A binder for phosphoglycolate phosphatase from Desulfuromonadia has to cover a hydrophobic patch, formed largely by helices, while accommodating the many charged side chains around it. The starting design is a 63-residue minibinder with three helices, the first and third supplying most of the contacts.

Target sequence: MEMRYNKKKPVRALLFDLDGTLLRVDMSRFIPSYVEGLAQYSGAYAKPKKFIRAKLGSIRNLLKTSGDGIMSNEARITSYLQAELDMPEQALVEMFQRYAAERLEELREFVRPIPLAKKILQDCRQLNLPLVLATNPVFPEFMIRARLRWAGLDDIPFDYLTSTENSCYCKPESEYFHEISNYLQVKPENCLMIGNDAHQDMAATAIGMQTFLVDTWLIETEGAQWPYHGRGDHNALQHFLSQRLAGE

Starting binder: MPDSFTISFEQALEIFLDMFSDDDIDDEDSEKKYATKLKKALNISDEDASKILSVFFKAIRSR

The predicted pose of the binder on its target:
Amino acid sequence: MEMRYNKKKPVRALLFDLDGTLLRVDMSRFIPSYVEGLAQYSGAYAKPKKFIRAKLGSIRNLLKTSGDGIMSNEARITSYLQAELDMPEQALVEMFQRYAAERLEELREFVRPIPLAKKILQDCRQLNLPLVLATNPVFPEFMIRARLRWAGLDDIPFDYLTSTENSCYCKPESEYFHEISNYLQVKPENCLMIGNDAHQDMAATAIGMQTFLVDTWLIETEGAQWPYHGRGDHNALQHFLSQRLAGE
Amino acid sequence: MPDSFTISFEQALEIFLDMFSDDDIDDEDSEKKYATKLKKALNISDEDASKILSVFFKAIRSR
């Protein structure tokens, strides 16, 4: 249910989710191709079946257990894989480097642009506000930037993006959103979080962020209920932003 | 035009990890079983389910 929330809290930073908000990814094809591609570089340390199980498990571990604010998500993934596979850190680094050089572009076919996304971001960029890509930080930066490139968004200068390298938490943990607010030095009440996941993205409300639920490709989790300050498709989002951010 | 893109990364991850909890996933008789399971779980065509499984089984069976 939409909150009646029209207090004049200025918006001083914009946080956008990625998948389902700025671009589309066929995850049913993306995930198998990604983990199969990586598994080709597991070498003598693990057969492909064992590697794929461990890799999927490492990401689930990020999503299902709380961070400690000390270990990055990258370090948590590496630690999990080392424990499950006896793979040295250097072997993991080489695996990702070789995958990036040799197989990454195979994932391009599973990514589609969203027609209004680039125009929305260009309009927001003209407002000279911090612009953040607030994607769930379960991928390294090079993979996130590849999806932006494949969707034609790589010429949009984001001031920050959340990745395994720079995040210690995941959505819907309040700490994830606090890490962004703290990085930007902008109070949560002055941040607007825009996303299509009614649970993971709208959880930003718990720390006082303003929120917009983009429902063109809505993601819902049974039992999760978060308020939102606005809701609608990508046309409604464009209109909402033009009205909400009118500075004059 | 195709709206097969409606499942989230987190939803798809759980489906594939659940599939990999099955000790018999790499058996040759498993392809029809898992094609049916993936079709329902991911709400995709028979063709797409087969493509996903081909990717996994090619990797698993190569060693």
């Amino acid at each position: 249910m939409e909150m009646r929330y029209n207090k004049k809290k200025p918006v001083r930073a914009l946080l956008f989710d990625l998948d389902g908000t700025l671009l589309r990814v066929d995850m049913s094809r993306f995930i198998p191709s990604y983990v199969e591609g990586l598994a080709q570089y597991s070498g003598a340390y693990a057969k492909p079946k064992k590697f794929i199980r461990a890799k999927l498990g490492s990401i689930r571990n990020l999503l299902k257990t709380s961070g400690d604010g000390i270990m990055s998500n990258e370090a948590r993934i590496t630690s999990y894989l080392q424990a499950e596979l006896d793979m040295p850190e250097q072997a993991l680094v080489e695996m990702f480097q070789r995958y990036a050089a040799e197989r990454l572009e195979e994932l391009r076919e599973f990514v589609r642009p969203i027609p209004l996304a680039k125009k929305i971001l260009q309009d927001c960029r003209q407002l000279n506000l911090p612009l953040v890509l607030a994607t769930n930080p379960v991928f390294p930066e090079f993979m996130i930037r590849a999806r932006l490139r494949w969707a034609g968004l790589d010429d949009i200068p984001f001031d920050y993006l959340t990745s395994t390298e720079n995040s210690c938490y995941c959505k819907p943990e309040s700490e994830y959103f606090h890490e962004i607010s703290n990085y930007l030095q902008v109070k949560p009440e002055n941040c607007l979080m825009i996303g299509n996941d009614a649970h993971q993205d709208m959880a930003a409300t718990a720390i006082g962020m303003q929120t917009f639920l983009v429902d063109t490709w809505l993601i819902e989790t049974e039992g999760a209920q978060w308020p939102y300050h606005g809701r609608g498709d990508h046309n409604a989002l464009q209109h909402f932003l033009s009205q909400r951010l009118a500075g004059e | 035009m195709p709206d097969s893109f409606t499942i989230s990364f987190e939803q798809a991850l759980e489906i594939f990890l659940d599939m990999f909890s099955d000790d018999d996933i790499d058996d040759e008789d498993s392809e029809k079983k898992y094609a049916t399971k993936l079709k329902k779980a991911l709400n995709i065509s028979d063709e797409d389910a087969s493509k996903i499984l081909s990717v996994f089984f090619k990797a698993i069976r190569s060693r």

All structures and binding changes here come from a predictive model, and none is measured in the lab. Each candidate makes replacements in the binder and is compared with the baseline, the best design up to that point.

The first candidate is F5D+D48S. Binder F5 lies against the target's R24, V25, D26 and R112, while binder D48 grazes target R29. Predicted affinity is about unchanged, and the baseline stays. D5 forms a salt bridge with target R24, which may offset the lost ring, and S48 makes no lasting contact.

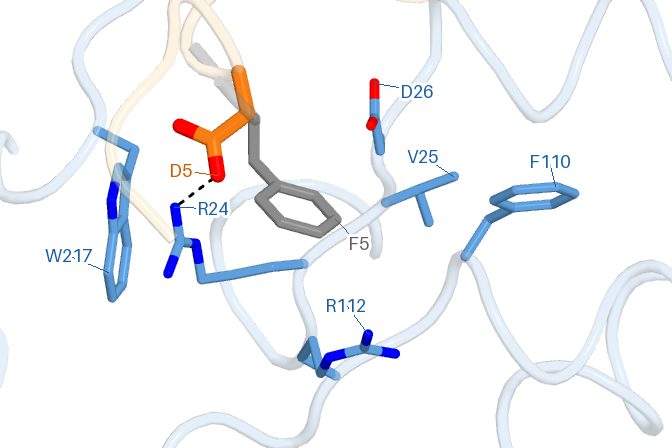
F5D near target R24, V25, D26 and R112, with the old side chain gray, the new one orange and target residues blue. The close-ups each come from a single predicted structure, whose polar contacts are dashed; the text counts only contacts that most of the models share.

In S8E+D26T, the serine being replaced touches target I219 and the aspartate pairs with target K49. The candidate ranks lower and is dropped. E8 brings a negative charge close to target D197, and T26 gives up the salt bridge. Either could be costly.

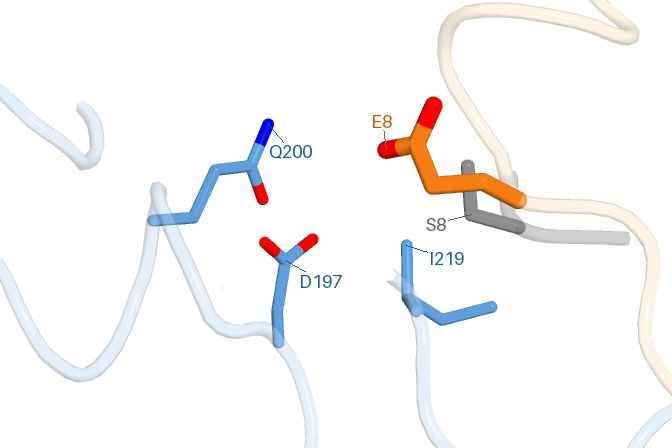
S8E with target D197, Q200 and I219.

F16N+D23V changes a ring resting on the target's S28, I31 and P32, and a loop residue with a backbone hydrogen bond to target K49. The modelled interaction gets much weaker. N16 reaches target P32 and L56 but leaves I31, and V23 has no stable partner. A small polar amide probably covers this hydrophobic surface poorly.

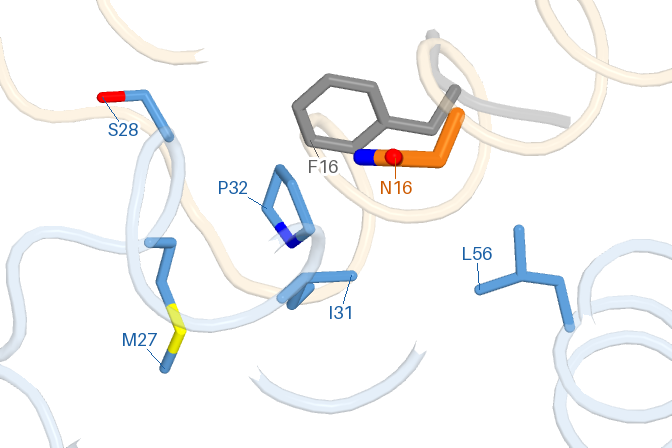
F16N with target S28, I31, P32 and L56.

F5Y+E10W alters the ring beside target R24 and a glutamate that touches target L63 and Q200 and hydrogen-bonds to N136. Predicted affinity falls. Y5 retains only target D26, while W10 lies along target R60, L63 and K64 without the hydrogen bond. The added bulk apparently does not repay these losses.

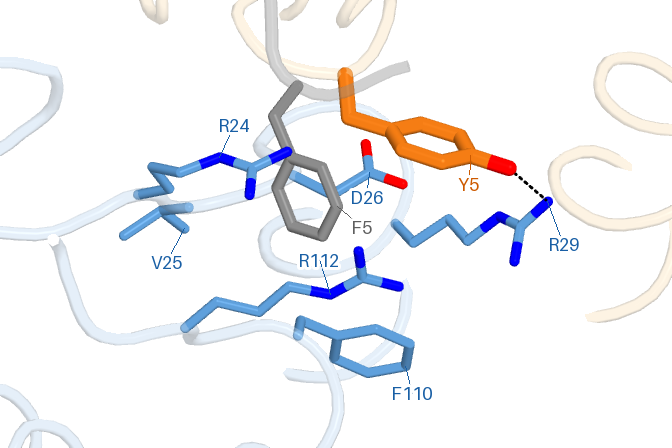
F5Y with target R24, V25, D26 and R112.

F5M+I25K+I52L replaces the same ring, binder I25 against target K49, and binder I52 against target S28, R29 and P32. By the model, this candidate is less likely to bind. M5 loses target R112, L52 loses target P32, and K25 only brushes the like-charged target K49. Several small losses may add up.

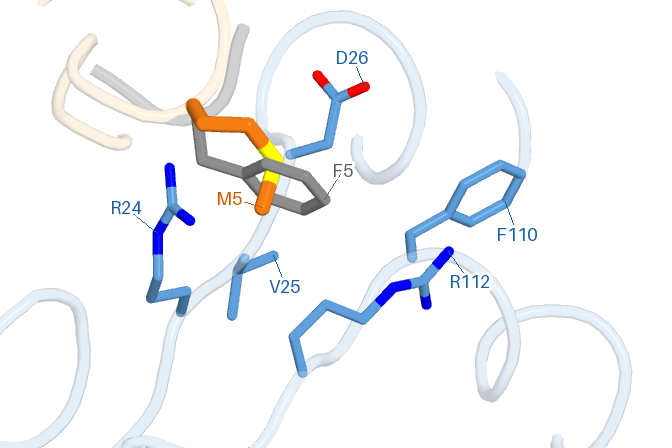
F5M with target R24, V25, D26 and R112.

In L17E+F20P+I52T, the leucine starts against target L56, G57 and R60, the phenylalanine against target I52 and R53, and the isoleucine against target S28, R29 and P32. Predicted affinity falls sharply. E17 gains a salt bridge to target R60 and T52 a hydrogen bond to the target S28 backbone, but much of the hydrophobic contact disappears. Proline may also distort the first helix.

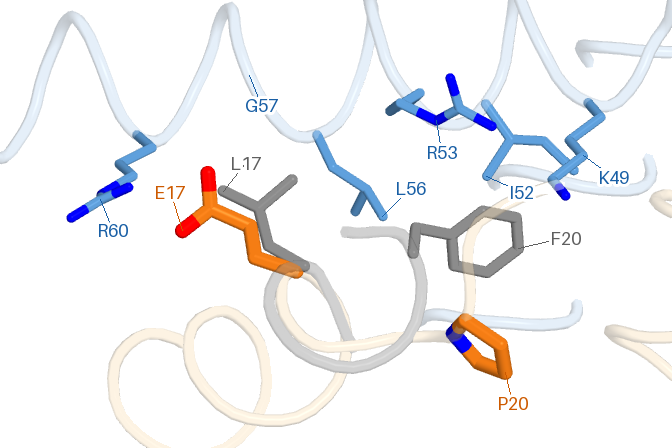
L17E and F20P with target I52, R53, L56 and R60.

P2L+L17A changes a proline with no regular target contact and the leucine over target L56, G57 and R60. The modelled interaction gets stronger, and this becomes the baseline. L2 just reaches target R24, and A17 still touches target L56 and R60. Binder F16 and F20 now both meet target L56, and binder Q11 hydrogen-bonds to the target E220 backbone. The smaller alanine may let the helix settle closer, though neither replacement is tested alone.

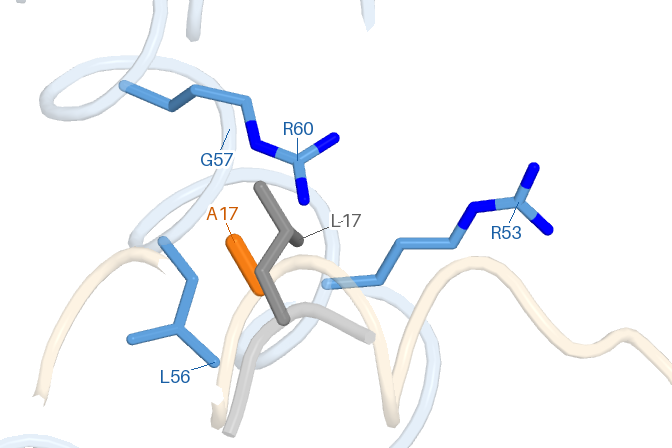
L17A with target R53, L56, G57 and R60.

F20A+I60L replaces the ring now covering target I52, R53 and L56, and an isoleucine touching target K49. It ranks lower, so the baseline is retained. A20 stays by target I52 and R53, but neither it nor binder F16 reaches target L56, and L60 makes only glancing contact. Losing the ring plausibly loosens the hydrophobic center.

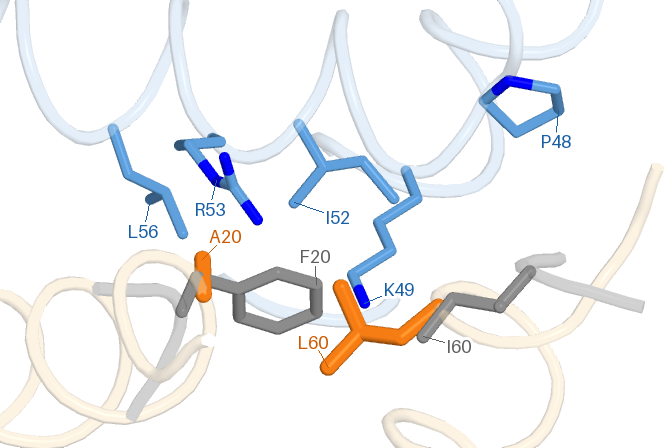
F20A and I60L with target K49, I52, R53 and L56.

In F56Q+S62H, the phenylalanine rests on target P32 and the serine skims target Q40 and P48. The model finds binding far less likely. Q56 still touches target P32 and H62 has no consistent partner, while binder F16 and A17 lose target L56. The direct contacts explain little, but F56 may brace the binder's own core.

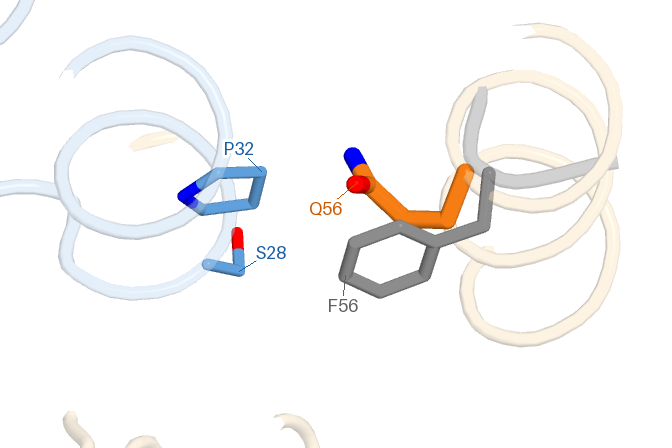
F56Q with target S28 and P32, the old binder laid onto the new pose.

T6S+A12R+D26N changes a threonine lightly touching target W217 and I219, an alanine against target M27, and the aspartate paired with target K49. Predicted affinity holds roughly level, and the baseline stays. R12 adds a hydrogen bond to target S28, N26 loses the salt bridge, and S6 grazes target L218. Binder F5 also loses most of its contacts, so gains and losses may cancel.

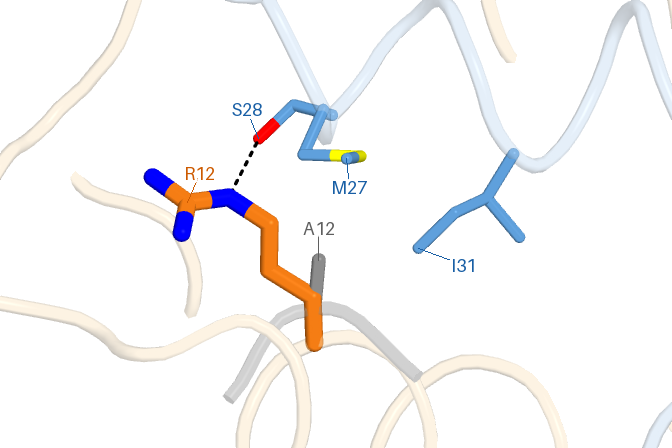
A12R with target M27, S28 and I31.

Q11R+F16R replaces the glutamine bonded to the target E220 backbone and the ring on target S28, I31, P32 and L56. The candidate ranks far lower. The model cannot place the binder reliably, so there are no new contacts to interpret. Burying a charge at position 16 is a likely cause, consistent with the earlier candidate containing F16N.

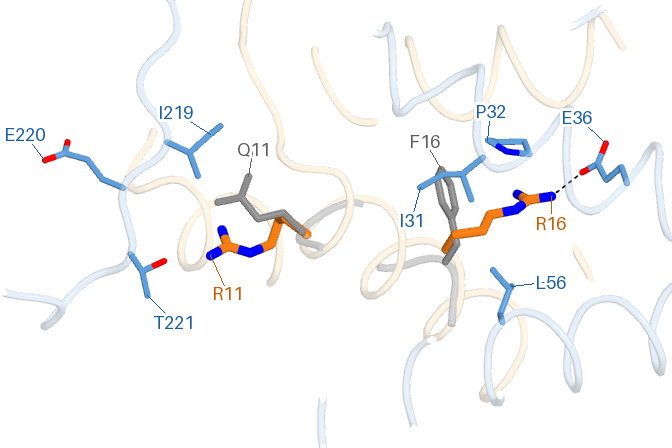
Q11R and F16R with target I31, P32, L56 and E220.

In F9Q+E14S, the ring sits among the target's M27, I31, I59, V138 and F139, and the glutamate pairs with target R60. The modelled interaction weakens. Q9 keeps only target M27 and F139, S14 cannot form the salt bridge, and binder L13 slips off target L56 and R60. Both a poorly filled pocket and the missing charge could contribute.

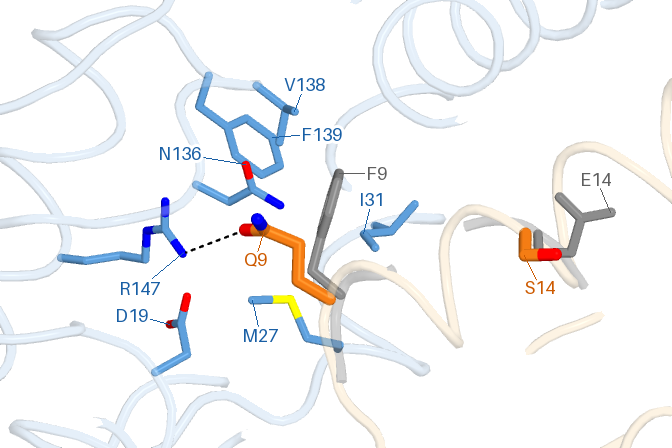
F9Q and E14S with target M27, I31, V138 and F139.

A59N+I60E+R63I alters the binder's C-terminal end, where A59 touches target E36, I60 touches target K49, and R63 hydrogen-bonds to the backbone of target G43 and A46. Predicted affinity drops. None of the new residues holds a target contact, which suggests that this end lifts away.

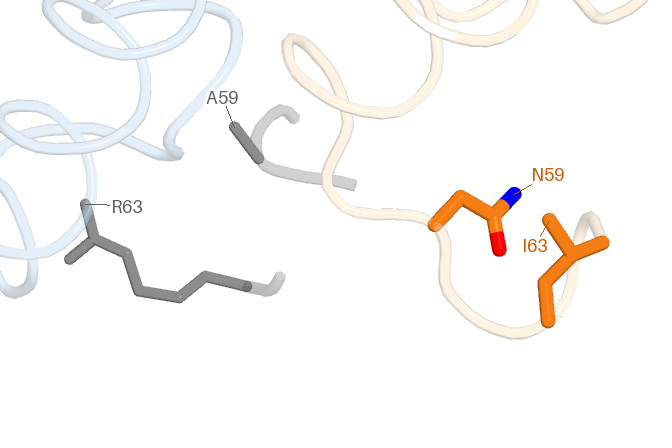
A59N and R63I, with the old binder laid onto the new pose and no target residue close enough to draw.

I7V+F20A trims an isoleucine at the fringe of target M27 and I219, along with the ring over target I52, R53 and L56. The model rates binding as less likely. V7 keeps the same faint contacts, whereas A20 retains only target R53 and binder F16 again loses target L56. The repeated pattern points to F20A as the probable cause.

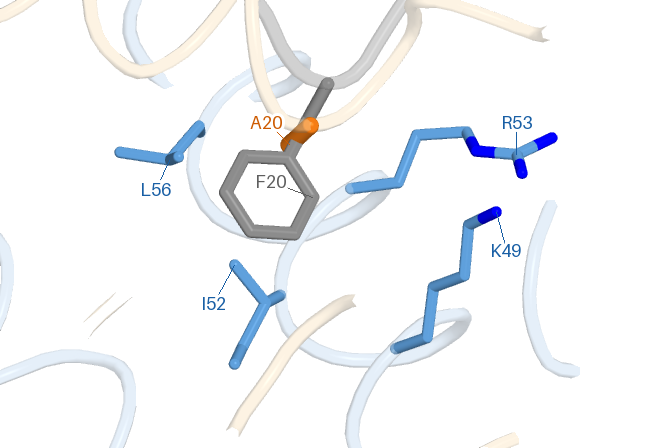
F20A with target I52, R53 and L56.

L2F+F5D+S21D changes a leucine grazing target R24, the ring on target R24, V25, D26 and R112, and a serine with no settled contact. Predicted affinity rises, and the candidate becomes the baseline. F2 takes over the surface that F5 covered and adds target F110, while D5 holds no contact. D21 forms a salt bridge with target R60. Since the earlier candidate with F5D ranks about level, the relocated ring, the new charge pair or both probably supply the gain.

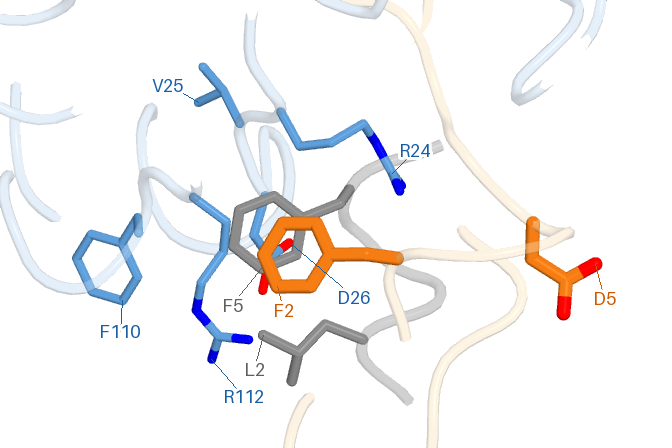
L2F and F5D with target R24, V25, D26, F110 and R112, the old binder laid onto the new pose.

This is the best design overall. It differs from the start by P2F+F5D+L17A+S21D and ranks higher, with a confidently predicted interface.

Final binder: MFDSDTISFEQALEIFADMFDDDDIDDEDSEKKYATKLKKALNISDEDASKILSVFFKAIRSR

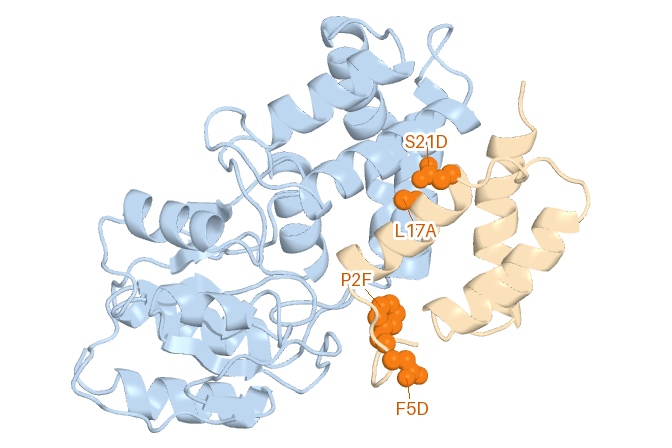
The final complex, with the target pale blue, the binder pale orange and side chains that differ from the start as orange spheres.

For this target, the predictions favor a hydrophobic stripe along the binder's first helix: F9 in the pocket lined by target M27, I31, I59, V138 and F139, L13 against target L56 and I59, F16 over target I31 and P32, and F20 over target I52 and L56. Alanine suffices at binder position 17. An aromatic ring near the N-terminus, at position 2 in the best design, suits the surface around target R24, F110 and R112. On the third helix, the model favors keeping binder I52 and F56 against target P32, with I60 and R63 holding the end in place.

Acidic side chains fit at the rim, where binder E14, D18 and D21 pair with target R60. The bridge from binder D26 to target K49 appears more dispensable. The predictions argue against polar replacements at binder positions 9, 16 and 56, a small residue or proline at 20, and extra negative charge near target D197. Because every candidate combines replacements, each of these preferences remains an inference.